An arginine on a loop marked one edge of the binding site on this target, a transcriptional regulator of the XRE family from Bacillota. Its long, positively charged side chain could pair with acidic groups and backbone oxygens alike. All structures and binding outcomes described here were predicted by computer, not measured.

Target sequence: MEIKDILSRIGFVRNQANLSARELSGRMGMSPQYMAQVESGRIVLTVEKLLEILEICNFPIDRFFSPDINDYNVDKELEKLINALSTEKKKHIIEFIKN

Starting sequence of the 94-residue minibinder: SEEEFEELFRELVREFKEFAERELKNEEERKYFFEQIELFEENFEFVKEFGLDLREFIENFLEDMRDAFAALQGDGEEINKLYEEMKKLLEEVQ

Predicted structure:
């Protein structure tokens, strides 16, 4: 995984949180252009700032480094729907998927 | 309406792509700019499918594309002019 891939994933994380680059920059206490310059590779991203971005966007760090990061939105919606189901409906879904 | 927001978003995407072809001569910068558009296109389908705020989404799209261009080329009259015109179009949608 190269730095270019990390910067692209940051764009994904911020976008799925529905935050503009300018809005996220403000929440981090940085200049309004900070996130746009980070994401375009114009300035260096520190690990400390990466952790802050993930916290503000409520994005799990283990998912950020996962090969299937692009499935995050679908996985999150699926989890929400499953958690709202009765145990009986969960059992039926398990049987459907296994068969 | 959702249909009006969708039509507007598709038109704005087309205009940003045409703008990038004219104004970004560097191939890597143009590729980066197109990649940002593609990210928003993918997220737009999620926002629409789950009934999320389309106006807010498009507002973020416009702001991000202006700021992405500025990060590549610096603030410019042409991108700011395009941004302001697109904002006016968005304000006209109910």
């Amino acid at each position: 995984m190269e730095i270019k891939d990390i910067l692209s994933r940051i764009g994904f994380v911020r976008n799925q949180a529905n935050l503009s680059a300018r809005e996220l920059s403000g929440r981090m206490g940085m200049s309004p252009q900070y996130m746009a310059q980070v994401e375009s590779g114009r300035i260096v991203l520190t690990v400390e700032k990466l952790l802050e971005i993930l916290e503000i966007c409520n994005f799990p760090i283990d998912r950020f480094f996962s090969p299937d990061i692009n499935d995050y939105n679908v996985d999150k919606e699926l989890e929400k729907l499953i958690n709202a189901l009765s145990t009986e409906k969960k059992k039926h879904i398990i049987e459907f998927i296994k068969n | 309406s959702e249909e009006e927001f969708e039509e507007l978003f598709r038109e704005l995407v087309r205009e940003f792509k045409e703008f990038a072809e004219r104004e970004l001569k560097n191939e890597e910068e143009r590729k980066y700019f197109f990649e940002q558009i593609e990210l928003f296109e993918e997220n737009f389908e999620f926002v629409k499918e789950f009934g999320l705020d389309l106006r807010e989404f498009i507002e973020n799209f416009l702001e991000d594309m202006r700021d992405a261009f500025a990060a590549l080329q610096g603030d410019g009259e042409e991108i700011n002019k395009l941004y302001e015109e697109m904002k006016k179009l968005l304000e006209e949608v109910q």

That arginine, Arg42, formed a salt bridge with the binder's Glu29 and hydrogen bonds with the backbone of Ala71 and Leu72. The binder's second helix also met the target's Ser40, Asn15 and Asn73, while its third helix followed the target from Arg14 to Arg22. Each variant was built on and compared with the template, meaning the best design so far.

Phe50Leu/Asp64Pro/Arg66His was predicted to bind far more weakly, and no reliable placement on the target emerged. The binder's Asp64 had formed a salt bridge with the target's Arg14 and a hydrogen bond to the backbone of Ala21. Proline offers neither and disrupts helices, making it the likeliest cause, although the other substitutions may have contributed.

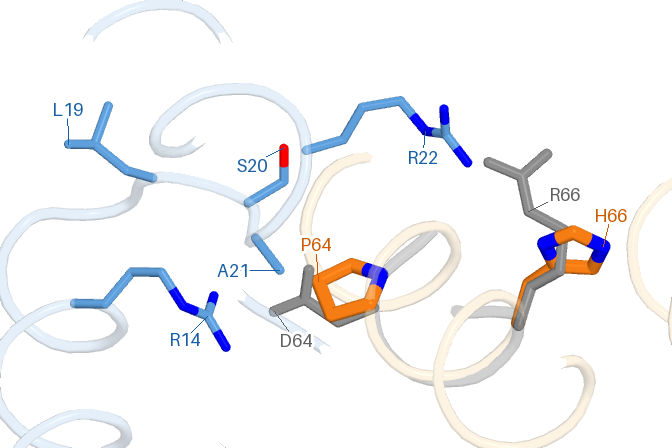
Asp64Pro and Arg66His laid onto the template's pose, with old side chains gray, new ones orange and target residues, including Arg14, Ala21 and Arg22, blue. These views use one predicted model apiece and draw its polar contacts as dashes; the text goes by what most predictions agree on, which may be fewer bonds.

With Phe46Glu/Glu56Lys, predicted affinity increased, and this variant became the template. Phe46 had rested against the target's Asn73, whereas Glu46 hydrogen-bonded to it. Lys56 stayed in contact with the target's Asn18 and added a salt bridge to Glu23. Either substitution could have helped, since one gave an amide a polar partner and the other put a positive charge beside an acid.

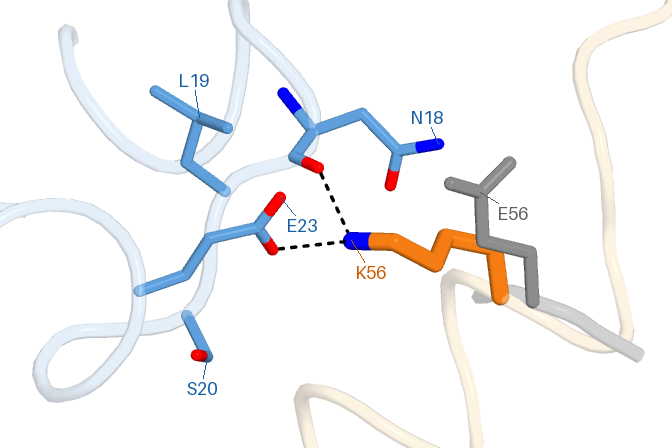
Glu56Lys with target residues Asn18, Ser20 and Glu23.

Glu46Gln/Glu63Leu/Asp64Tyr came out far behind in the prediction, without a dependable binding arrangement. Leucine could not reproduce the hydrogen bond from Glu63 to the target's Ser20, and a bulky, neutral tyrosine was probably a poor replacement for the aspartate beside Arg14.

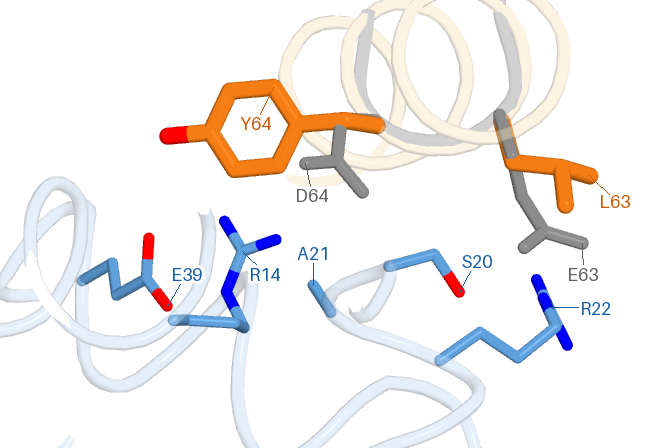
Asp64Tyr and Glu63Leu laid onto the template's pose, near target residues Arg14, Ser20 and Arg22.

Glu29Asp/Leu52Lys was predicted to bind more tightly, and both substitutions were carried forward. The shorter Asp29 kept the salt bridge to the target's Arg42. In a binder loop, Leu52 had made no lasting contact, and Lys52 only grazed the target's Gln16 and Asn73. These small differences did not clearly explain the gain.

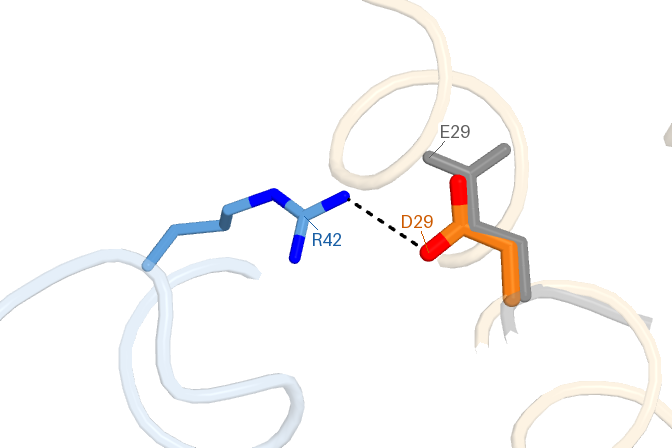
Glu29Asp beside the target's Arg42.

Predicted affinity decreased sharply with Tyr32Arg/Phe40Trp/Leu72Glu. Tyr32 had lain against the target's Glu39 and Ser40 and hydrogen-bonded to their backbone, while Arg32 instead brought a positive charge near Arg42. Trp40 largely lost the packing that Phe40 had made on the target's Asn15. Repulsion and poorer packing plausibly outweighed the new salt bridge from Glu72 to Arg42.

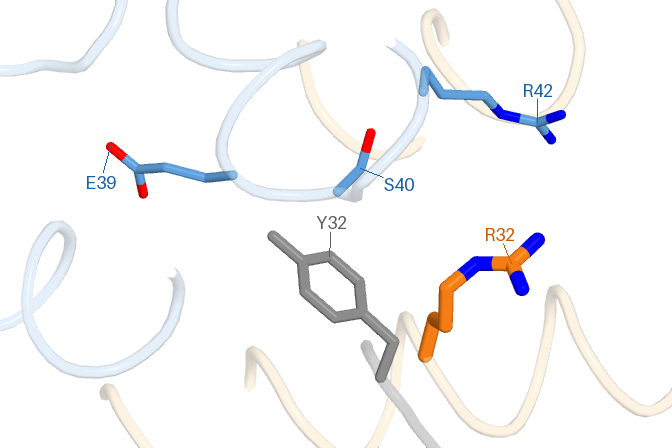
Tyr32Arg with target residues Glu39, Ser40 and Arg42.

Asn60Ala/Ala71Gln/Leu72Glu fell far behind the template in the prediction. Alanine removed the hydrogen bonds from Asn60 to the target's Asn18, and binder positions 71 and 72 lost their backbone hydrogen bonds to Arg42. Glu72 formed no salt bridge this time, a reminder that a nearby opposite charge does not guarantee pairing.

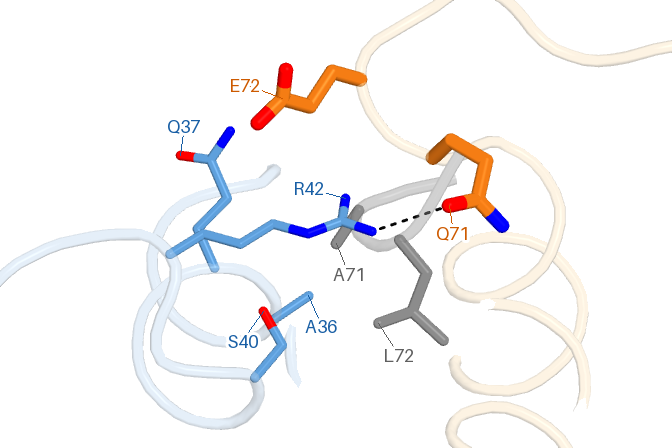
Ala71Gln and Leu72Glu with target residues Ala36, Gln37 and Arg42.

Tyr32Gln/Leu39Thr left predicted affinity about the same, so the template stayed. Gln32 still hydrogen-bonded to the backbone of the target's Glu39 and leaned on Ser40, and Thr39 covered the target's Gly11 and Phe12 as leucine had. The binder's Gln36 also gained a hydrogen bond to Ser40. Smaller polar residues apparently could do much the same work.

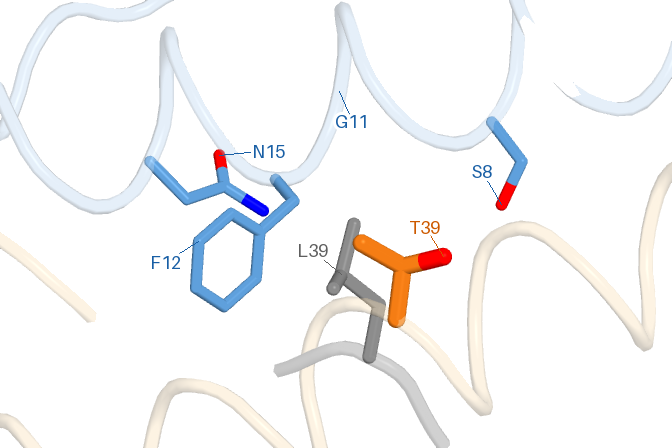
Leu39Thr with target residues Gly11, Phe12 and Asn15.

Lys52Tyr/Lys56Leu was predicted to bind more weakly. Leu56 touched the target's Asn18, but lacked the lysine's hydrogen bond to that residue's backbone and its salt bridge to Glu23. Tyr52 found no stable partner. This supported a role for the charge at binder position 56, without isolating it.

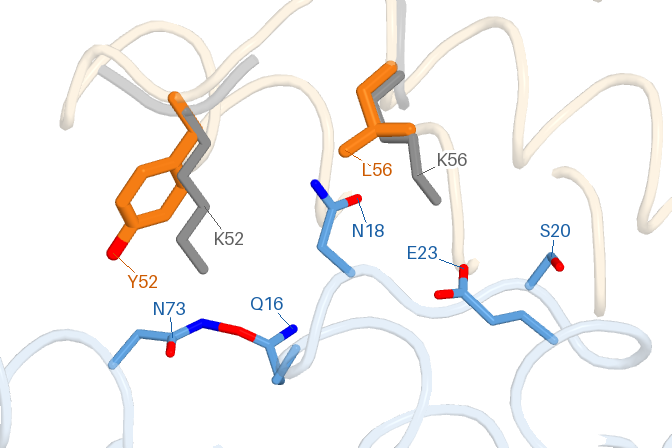
Lys56Leu and Lys52Tyr with target residues Gln16, Asn18, Glu23 and Asn73.

For Glu46Asp/Asp67Glu, predicted affinity decreased, even though both charges were conserved. Glu46 had hydrogen-bonded to the target's Gln16 and Asn73, but the shorter Asp46 reached only Asn73. Glu67 retained the salt bridge to the target's Arg22, perhaps with a less comfortable fit. Side-chain length seemed to matter at one or both positions.

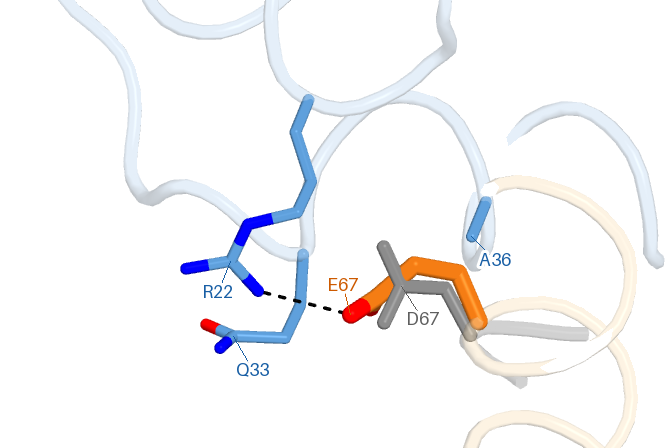
Asp67Glu with target residues Arg22, Gln33 and Ala36.

Lys52Leu/Asp64Trp/Ala71Trp was predicted to bind much more weakly and could not be placed with confidence. Tryptophan at position 64 removed the acid that paired with the target's Arg14. At position 71, it demanded far more room than the alanine nestled against the target's Ala36 and Gln37, so crowding may have added to the loss.

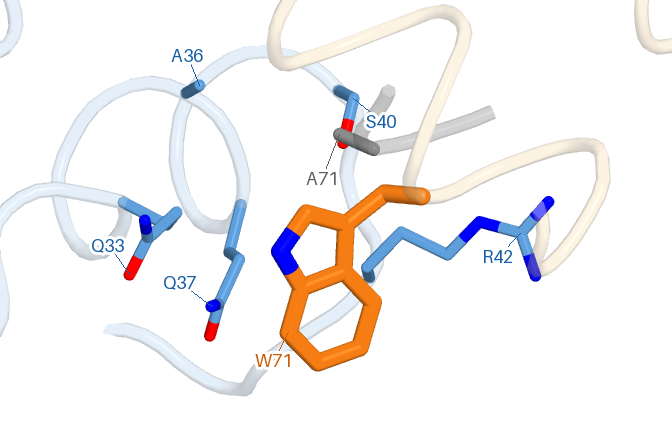
Ala71Trp with target residues Ala36, Gln37 and Arg42.

The prediction put Phe57Tyr/Asp67Asn far behind. Tyr57 gained a hydrogen bond and packing with the target's Asn15, but the binder's Phe40 lost its own contact there and Tyr32 lost its hydrogen bonds. Asn67, similar to aspartate in shape but neutral, gave up the salt bridge to the target's Arg22. The missing charge was a likely cause, though the tyrosine may also have disturbed the fit.

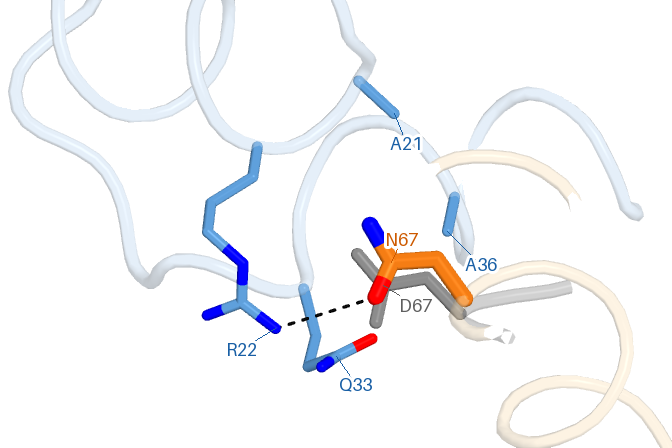
Asp67Asn with target residues Ala21, Arg22 and Ala36.

Glu63Leu/Leu72Gly decreased predicted affinity. Leu63 still lay against the target's Ser20 but could not hydrogen-bond to it, and Gly72 lost the backbone hydrogen bond to Arg42. Glycine's flexibility may have loosened this end of the helix, which is one way a side-chain change can cost a backbone contact.

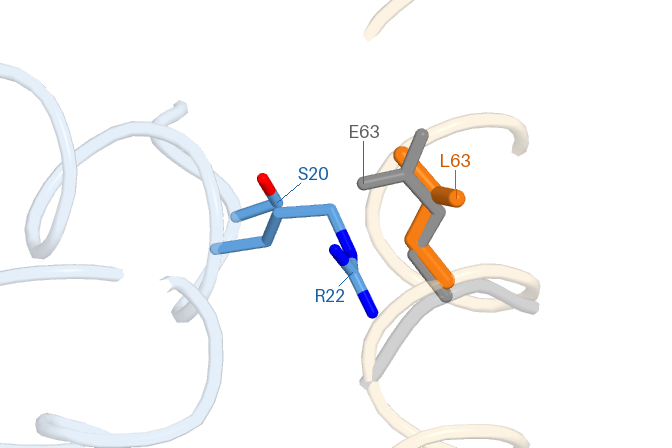
Glu63Leu with target residues Ser20 and Arg22.

Asn43Phe/Phe57Val/Ala70Ile came out ahead in the prediction and became the template. Phe43 traded a hydrogen bond to the target's Gln16 for packing on Asn15, and Ile70 reached the target's Gln33, where alanine had made no consistent contact. Val57 stayed clear of the target, which Phe57 had only brushed. The added packing probably outweighed the hydrogen bonds lost, including those from Lys56 and Asn60 to the target's Asn18, but no single substitution could be credited.

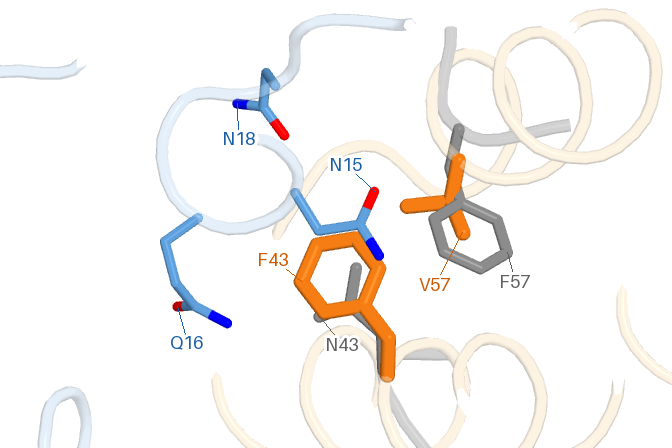
Asn43Phe and Phe57Val with target residues Asn15, Gln16 and Asn18.

Asn60Ser/Asp64Gln brought a large decrease in predicted affinity and gave no trustworthy model of the complex. Both original residues had rested on the target's Ser20. Glutamine can form hydrogen bonds, but it is longer than aspartate and has no charge for Arg14, suggesting that polarity alone was insufficient at binder position 64.

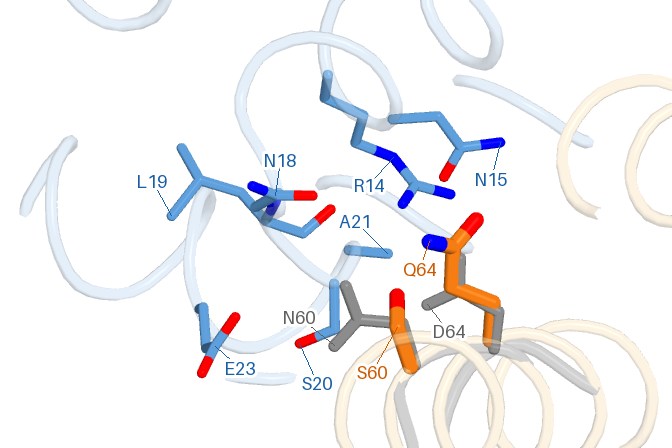
Asp64Gln and Asn60Ser laid onto the template's pose, near target residues Arg14, Asn18, Ser20 and Ala21.

Phe50Gln/Met65Leu came out roughly level in the prediction and was not kept. Phe50 had packed against the target's Asn73 and Glu77, whereas Gln50 merely skimmed Asn73, so that packing appeared dispensable. Neither methionine nor leucine at binder position 65 engaged the target.

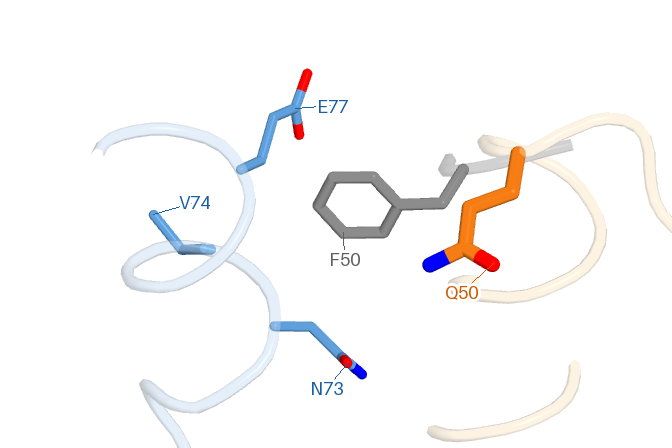
Phe50Gln with target residues Asn73, Val74 and Glu77.

Phe50Gln/Ala71Val was predicted to bind about as tightly as the template, which remained in place. Gln50 made no lasting contact. Val71 preserved the packing on the target's Ala36 and Gln37 and lay against Arg42 instead of hydrogen-bonding to it. A salt bridge gained between the binder's Glu63 and the target's Arg22 brought no evident net benefit.

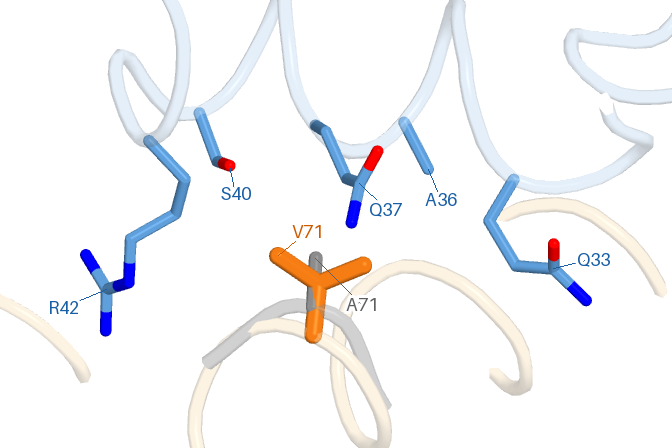
Ala71Val with target residues Ala36, Gln37 and Arg42.

With Glu35Lys/Lys48Ile/Ala71Val, predicted affinity was essentially unchanged, and the template was retained. Binder positions 35 and 48 had no regular contact with the target before or after, and Val71 packed as in the previous variant. Position 71 therefore seemed to tolerate a modest increase in size.

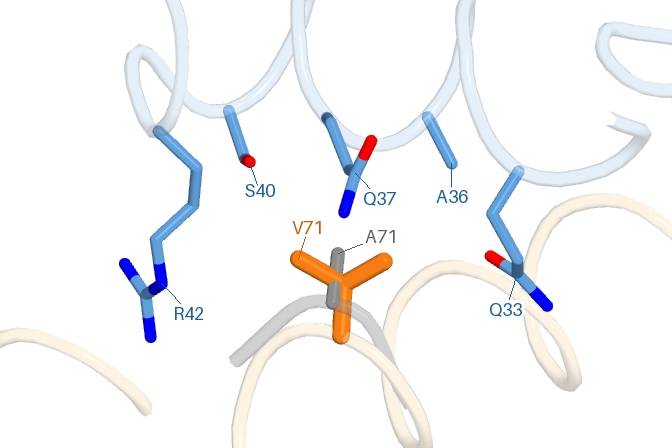
Ala71Val among target residues Gln33, Ala36, Gln37, Ser40 and Arg42.

The best design overall carried Glu29Asp/Asn43Phe/Phe46Glu/Leu52Lys/Glu56Lys/Phe57Val/Ala70Ile. It was predicted to bind far more tightly than the starting design, with a confidently modelled interface.

Final sequence: SEEEFEELFRELVREFKEFAERELKNEEDRKYFFEQIELFEEFFEEVKEFGKDLRKVIENFLEDMRDAFIALQGDGEEINKLYEEMKKLLEEVQ

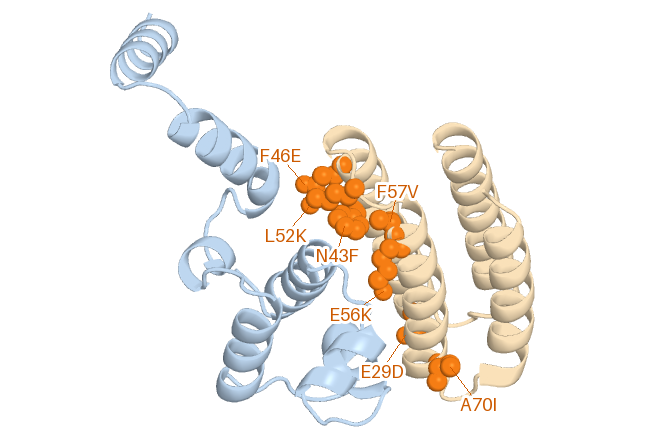
The final complex, with the target pale blue, the binder pale orange and side chains that differ from the start as orange spheres.

Against this target, the predictions favored short acids facing the arginines: the binder's Asp64 for Arg14, Asp67 for Arg22 and Asp29 for Arg42. Asp64 had the strongest support, since every variant that replaced it fell far behind, though always with other substitutions present. They also favored a glutamate at binder position 46, long enough to span Gln16 and Asn73, a lysine at 56 for Glu23, and a hydrogen-bond acceptor at 63 for Ser20.

Around these polar contacts, the preferred design packed Phe40 and Phe43 on the target's Asn15 and Ile70 on Gln33. Binder position 32 accepted tyrosine or glutamine, position 71 accepted alanine or valine, and position 50 did not appear to need its ring. The changes to avoid, judging from these combined substitutions, were neutralizing Asp64 or Asp67, placing a positive charge near the target's Arg42, putting a large side chain at 71, and introducing proline or glycine along the binding face of the third helix.